Mutations in a nanobody modelled against a NUDIX domain-containing protein

The starting design is a nanobody (VHH) of 112 residues that sits, in the model, across a helix and a neighbouring loop of a NUDIX domain-containing protein from an Armatimonadota bacterium. All structures and binding outcomes here are computational predictions, and none has been measured.

Target sequence: MNDSPLPERPSARLLIVDQEHQAILLLRVNDPHLSARGDGRACWVTPGGGVDPGESFAQTAVRELWEETGLVAGRNAIIGGIVRDCRRVVPWGNPATPTQMLSIERYFAVRLLCAPSTVCDTNLVEGERAFICDYKWWTEAAIRSAADAGTDAFFPGDVPDYFTDAIAAASAASGV

Starting nanobody: EVQLVESGGGLVQAGGSLRLSCVASGITSSLDNMAWYRQPPGNERDWVATILPKGTFYADSVKGRFTVSRDNAKNTLYLQMNSLEPEDTATYYCWDIIRQIWGQGTLVTVSS

Structure prediction before any mutation:
């Protein structure tokens, strides 16, 4: 039994909902740990990122929304309720000699108030540009099909299970 | 509990200026993530401005005329409105993005 606690990384994650098409936005990333193993699957993640010093999860969600998608809270997106709180052990650090990290993840629904085609990456910080390759709107069925086909990996792997709750929470988000 | 109270509305002639205040009371969090909306008579609320730690954003219709600022010591958010036009007539609301709460609104009437 491992008696040592893992280092912890809190992050806010975004389930940005296109209500008309029942889809969420995922980002394609170059995951260095998958690359180091020779895994050929495309890797898709929810938008989001680590909690900065002095931030709450909700503050991180608003910041990452702007940085990774260009969406401005209040203008063209509304942060909704929490869909999931998750804890995951993930590989971390040098891909050649990875360590383990306890990822502490809070998933917020996001109500989209603009056309999905207007979402862009104009505010990415330098390190994020090295990792983020593409943006795509995914339906639940498309995610399950791509995962079953073995062509794509999704992080979190259970993200298709979030759809009903994410869509409901995004619809319930207060706004105009 | 946390409450937002807008004030500073009133009647003003076209071309005039007003400064609106939004005071947070109760157990307060930072006013780092706030928005201003307005609701013209008989219409839905329209987005006016958002202030985030990394930047401030304005609707095209108010850009250059309206400025958002805050006074951390007073837990107060401001909306400076210059060069007012009759189309700016509305009830103005502040919105706490994090807590998802609205103020009660303050009416601005711009006469021609």
């Amino acid at each position: 039994m491992n008696d040592s606690p893992l280092p912890e990384r809190p992050s806010a994650r975004l389930l940005i909902v296109d209500q008309e098409h029942q889809a969420i936005l995922l980002l394609r990333v170059n995951d260095p740990h998958l690359s180091a193993r020779g895994d050929g699957r495309a890797c898709w993640v929810t938008p989001g990122g680590g909690v900065d010093p002095g931030e709450s999860f909700a503050q991180t969600a608003v910041r990452e929304l702007w940085e990774e998608t260009g969406l401005v809270a209040g203008r063209n997106a509304i942060i909704g309720g929490i869909v999931r709180d998750c804890r995951r052990v993930v590989p971390w650090g040098n891909p050649a000699t990875p360590t383990q990290m306890l990822s502490i993840e809070r998933y917020f629904a996001v109500r989209l108030l603009c056309a999905p085609s207007t979402v862009c990456d104009t505010n990415l910080v330098e390190g994020e540009r090295a990792f983020i390759c593409d943006y795509k709107w995914w339906t639940e069925a498309a995610i399950r099909s791509a995962a079953d086909a073995g062509t794509d990996a999704f992080f979190p792997g259970d993200v298709p299970d979030y759809f009903t709750d994410a869509i409901a929470a995004a619809s319930a988000a207060s706004g105009v | 509990e946390v409450q937002l109270v807008e004030s500073g509305g009133g009647l003003v002639q076209a071309g005039g200026s007003l400064r609106l205040s939004c005071v947070a009371s109760g157990i307060t969090s930072s006013l780092d993530n706030m928005a201003w909306y307005r609701q013209p008579p008989g219409n839905e609320r329209d987005w006016v401005a958002t202030i985030l730690p990394k930047g401030t954003f304005y609707a095209d219709s108010v850009k250059g005329r309206f400025t958002v600022s805050r006074d951390n010591a007073k837990n107060t958010l401001y909306l400076q409105m210059n060069s007012l036009e009759p189309e700016d007539t509305a009830t103005y609301y502040c919105w706490d993005i994090i807590r998802q709460i609205w103020g009660q609104g303050t009416l601005v009437t711009v006469s021609s």

Residues are numbered sequentially along each chain, not by an antibody scheme. On the target's helical surface, the nanobody's L52 (CDR2) lies against V62 and its I98 (CDR3) against A58 and Q59, while its F57 (CDR2) bridges W66 and the loop residue V72. Along that target loop, T50 (CDR2) touches V72 and hydrogen bonds to the backbone of A73, and I97 (CDR3) rests on A73. Q100 (CDR3) hydrogen bonds to the backbone of the target's I79, in a strand.

The framework also takes part. Its Y37 hydrogen bonds to the backbone of target G74 and contacts G74 and V176, its W47 covers G74 and R75, and its R45 lies against V176.

Every mutation is in the nanobody. Each trial is made on, and compared with, the best design so far, called the template.

Trial 1. L52I scores above the starting design. Leucine at this CDR2 position lies against the target's V62, whereas isoleucine contacts W66. The two side chains are equal in size and similarly hydrophobic, so the gain probably comes from shape: branching nearer the backbone may give a better fit to the tryptophan ring. L52I is carried forward in the template.

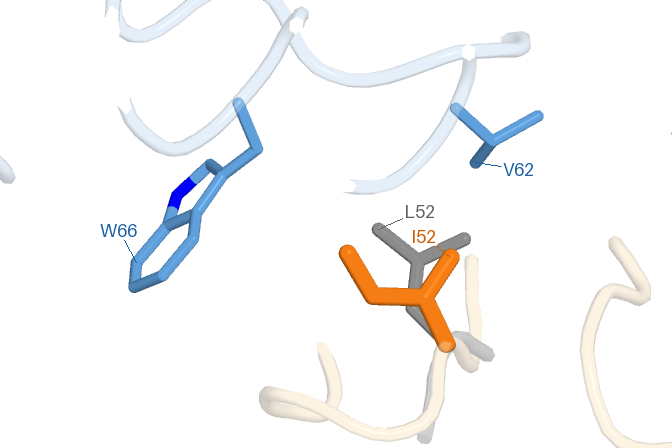
L52I near target residues V62 and W66, with the old side chain in gray, the new one in orange and the target in blue, as in all close-ups. The close-ups each come from a single predicted structure, whose polar contacts are dashed; a bond that most other predictions lack is treated as absent in the text.

Trial 2. With I52R, computed binding goes down sharply. The isoleucine's contact with target W66 has no clear replacement, because the variant cannot be placed reliably on the target. A long, charged side chain plausibly suits this largely nonpolar spot poorly. The template keeps I52.

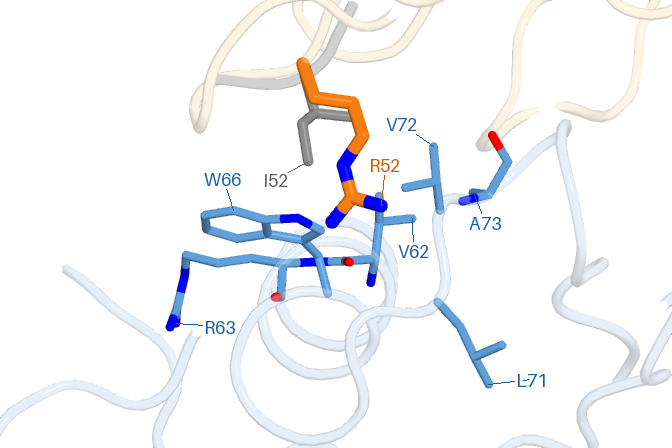
I52R laid onto the earlier design's pose, with target residues V62, R63, W66, L71, V72 and A73.

Trial 3. K54R+Q100N scores far below the template. In CDR2, arginine retains the lysine's contacts with target R63 and W66 and its salt bridge to E67, but brings positive charge close to R63. In CDR3, the shorter asparagine loses the hydrogen bond to the I79 backbone and only grazes target S174.

Other contacts shift too. The nanobody's T50 moves its hydrogen bond from A73 to G74, its W95 takes over from W47 against G74, and its I52 reaches V62. Charge repulsion and the lost bond to I79 could each contribute, and neither mutation is kept.

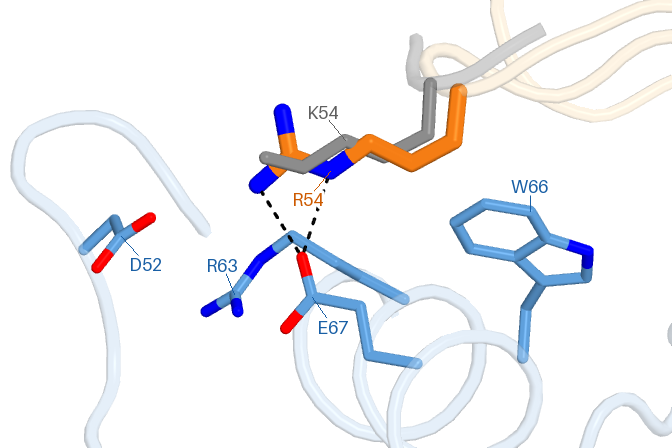
K54R with target residues D52, R63, W66 and E67.

Trial 4. T50R+K54L is expected to hurt severely, and the model finds no dependable binding position. In the template, T50 sits close against target V72 and the A73 backbone, where an arginine may not fit. Leucine at 54 cannot form the lysine's salt bridge to target E67. The trial does not separate these effects, and the template is unchanged.

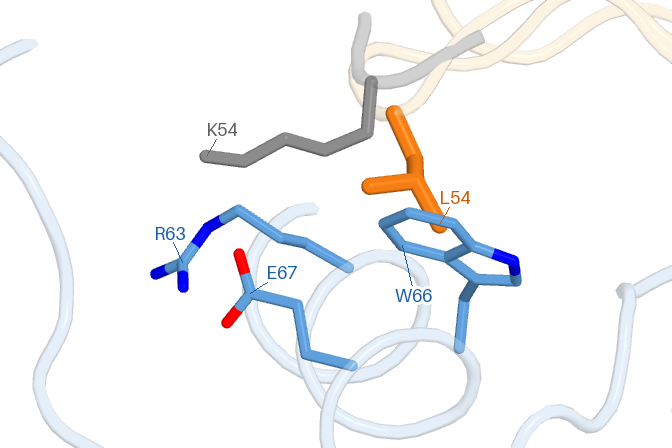
K54L laid onto the earlier design's pose, with target residues R63, W66 and E67.

Trial 5. T50G+I52R also falls far below the template, with an uncertain placement. Glycine removes the side chain that meets the target's V72–A73 loop, and arginine replaces the hydrophobic partner of W66. Since I52R alone produces a large drop, the pair says little about glycine itself. Both are discarded.

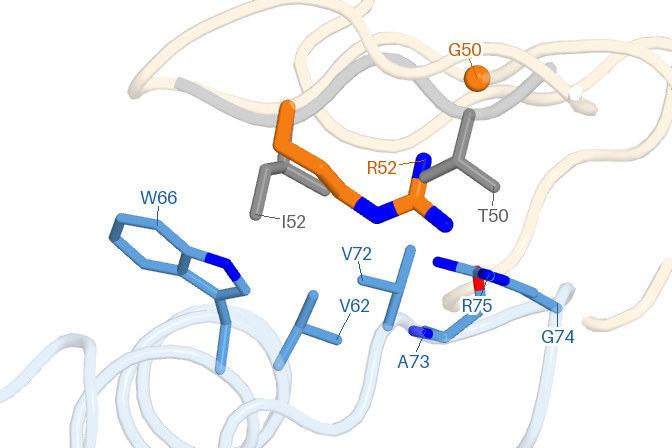
T50G+I52R laid onto the earlier design's pose, with target residues V62, W66, V72, A73, G74 and R75.

Trial 6. Q100Y sends computed binding down by a large margin. Glutamine hydrogen bonds to the backbone of target I79, whereas tyrosine merely brushes I78, I79 and S174. An exposed strand backbone offers polar groups in fixed directions, which a flexible amide can probably meet more easily than a rigid ring. Q100 stays.

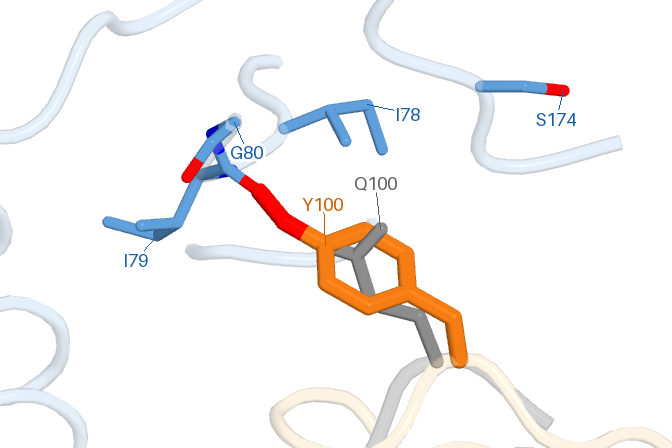
Q100Y with target residues I78, I79, G80 and S174.

Trial 7. I98R is expected to hurt substantially. The CDR3 isoleucine rests on A58 and Q59 of the target helix, and with arginine the complex is no longer predicted with confidence. Alanine offers a charged group no partner, so the loss may reflect giving up a compact nonpolar contact. The template retains I98.

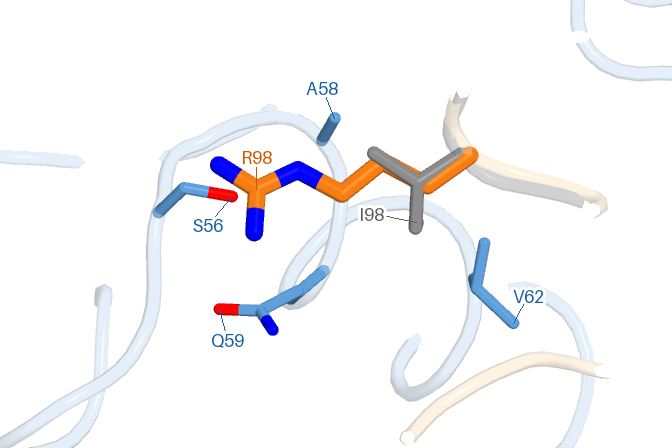
I98R laid onto the earlier design's pose, with target residues S56, A58, Q59 and V62.

Trial 8. For F57Y+I98D, the score is far below the template's. The pair adds a hydroxyl to the ring lying on target W66 and V72, and puts a carboxylate where isoleucine meets A58 and Q59. No trustworthy arrangement emerges, so the new contacts are unknown. Both mutations make nonpolar contact points more polar, and either could be responsible. Neither is carried forward.

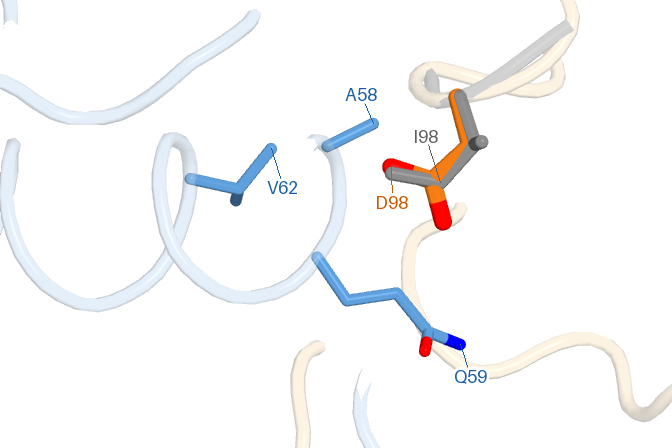
I98D laid onto the earlier design's pose, with target residues A58, Q59 and V62.

Trial 9. Computed binding drops steeply with I52F+Q100S, and the docking becomes unreliable. Phenylalanine is hydrophobic but may be too bulky for the isoleucine's place beside target W66. Serine is probably too short to reproduce the glutamine's bond to the I79 backbone. The loss cannot be assigned to one mutation, and the template stands.

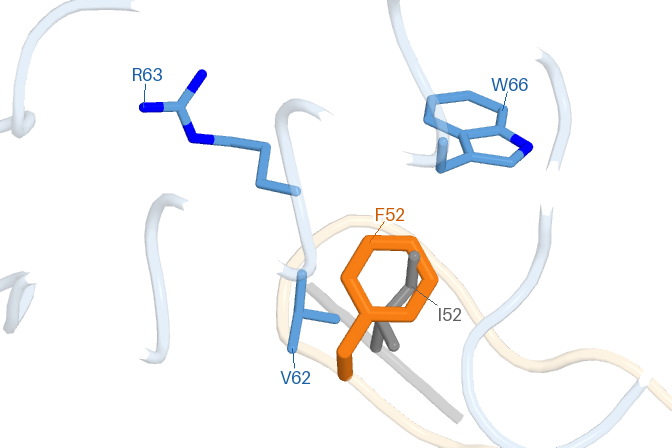
I52F with target residues V62, R63 and W66.

Trial 10. T28G scores about level with the template. Neither threonine nor glycine at this CDR1 position makes a consistent contact with the target, which probably explains why removing the side chain matters so little. The mutation is not adopted.

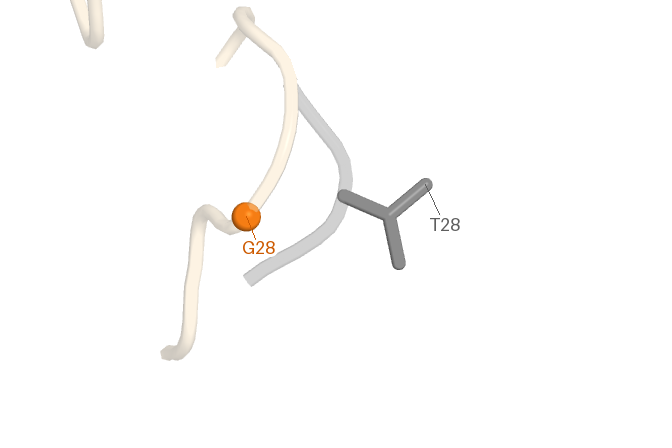
T28G, with no target residue close enough to be drawn.

Trial 11. T50L on its own scores far below the template. Threonine touches target V72 and hydrogen bonds to the A73 backbone, while the leucine variant has no well-defined position on the target. Leucine is larger and lacks a hydroxyl, which suggests that hydrophobic bulk cannot replace a small polar residue so close to the loop. T50 remains.

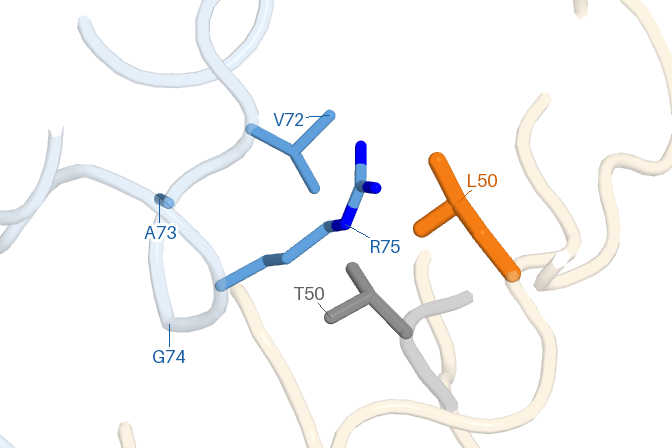
T50L with target residues V72, A73, G74 and R75.

Trial 12. N33K is expected to hurt greatly. The CDR1 asparagine makes only glancing contact with Q59 and V62 on the target helix, yet with lysine the model loses confidence in the complex. So light a contact does not explain so large a drop, though placing a charge beside V62 and near the target's R63 may be costly. The template is unchanged.

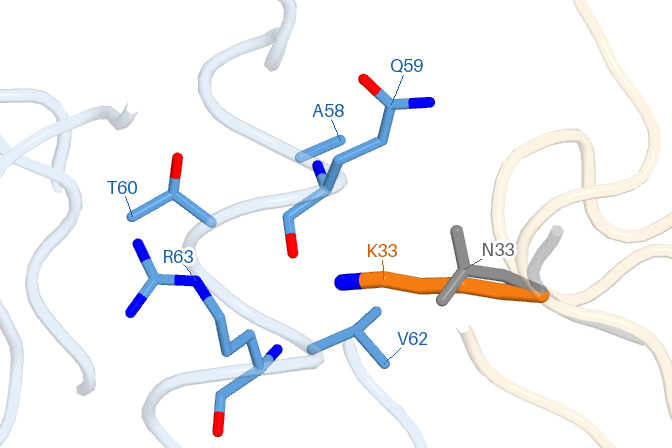
N33K laid onto the earlier design's pose, with target residues A58, Q59, T60, V62 and R63.

Trial 13. With N33F+G55R, computed binding goes up. Phenylalanine settles against target Q59 and V62, which asparagine only skimmed. In CDR2, arginine reaches target W66 from a position where glycine had no regular contact. The nanobody's I97 also gains contact with V62, while its K54 loses R63, W66 and the salt bridge to E67.

The ring plausibly fills a nonpolar gap on the helix, and arginine can lie favorably along a tryptophan, but neither mutation is tested alone. The K54 salt bridge appears dispensable in this combination. Both mutations join L52I in the template.

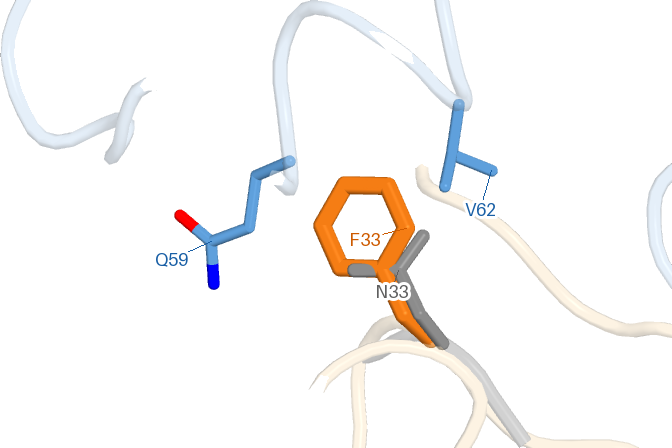
N33F with target residues Q59 and V62.

Trial 14. Q100T scores below the new template. Threonine loses the hydrogen bond to the backbone of target I79 and keeps only a faint contact with S174. Asparagine and tyrosine lose the same bond, which suggests that glutamine's reach and amide group matter together. Q100 is retained.

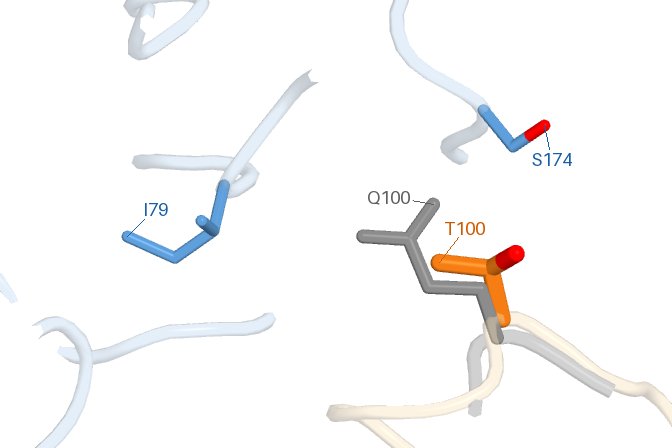
Q100T with target residues I79 and S174.

Trial 15. F57Y, this time alone, lowers computed binding sharply. Tyrosine preserves the phenylalanine's contacts with target W66 and V72 and even adds a hydrogen bond to W66, so the contacts do not explain the result. Partly burying the hydroxyl may cost more than the new bond returns. The template keeps F57.

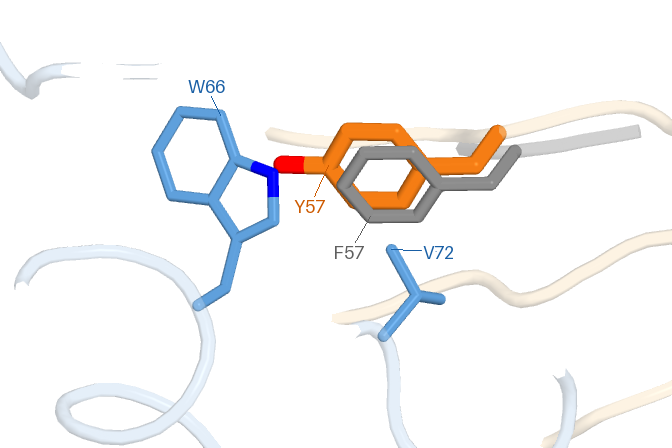
F57Y with target residues W66 and V72.

Trial 16. T50M+I97L scores far below the template and yields no reliable complex. Methionine replaces the threonine bonded to the target's A73 backbone, and leucine reshapes the CDR3 side chain lying on V62 and A73. The result is consistent with the other replacements of T50, but a contribution from I97L cannot be excluded. Neither is kept.

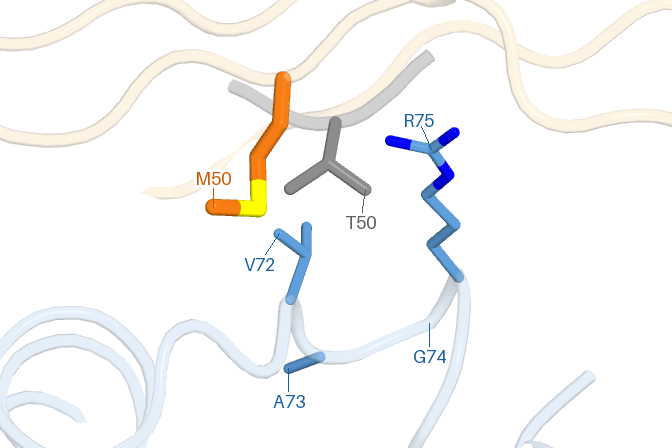
T50M with target residues V72, A73, G74 and R75.

The best design overall is the one from trial 13, carrying N33F+L52I+G55R. It scores far above the starting design, and its interface is predicted with confidence.

Final nanobody: EVQLVESGGGLVQAGGSLRLSCVASGITSSLDFMAWYRQPPGNERDWVATIIPKRTFYADSVKGRFTVSRDNAKNTLYLQMNSLEPEDTATYYCWDIIRQIWGQGTLVTVSS

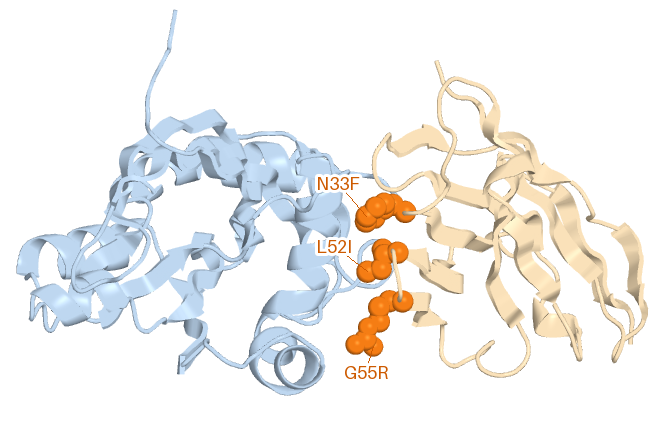
The whole final complex, with the target in pale blue, the nanobody in pale orange and the side chains that differ from the start as orange spheres.

On the target's helix, the predictions favor mostly nonpolar cover. The nanobody's F33 meets Q59 and V62, I98 meets A58 and Q59, I97 spans V62 and A73, and F57 spans W66 and V72. R55, introduced together with F33, also lies on W66. Isoleucine is the preferred residue among those tried at 52, although it is not among the main contacts in the final model.

Along the target's loop and strand, the predictions favor hydrogen bonds to backbone, with a small threonine at 50 for A73 and a longer glutamine at 100 for I79. The remaining contacts come from nanobody positions that were never varied: Y37 bonds to target G74, W47 covers G74 and R75, W95 rests on I78, and W102 bonds to G175 and touches V176.

The changes predicted to be worth avoiding are lysine at 33, arginine at 52, charge at 98, a hydroxyl on the ring at 57, extra bulk at 50, and replacements at 100 that lose the bond to the target's I79.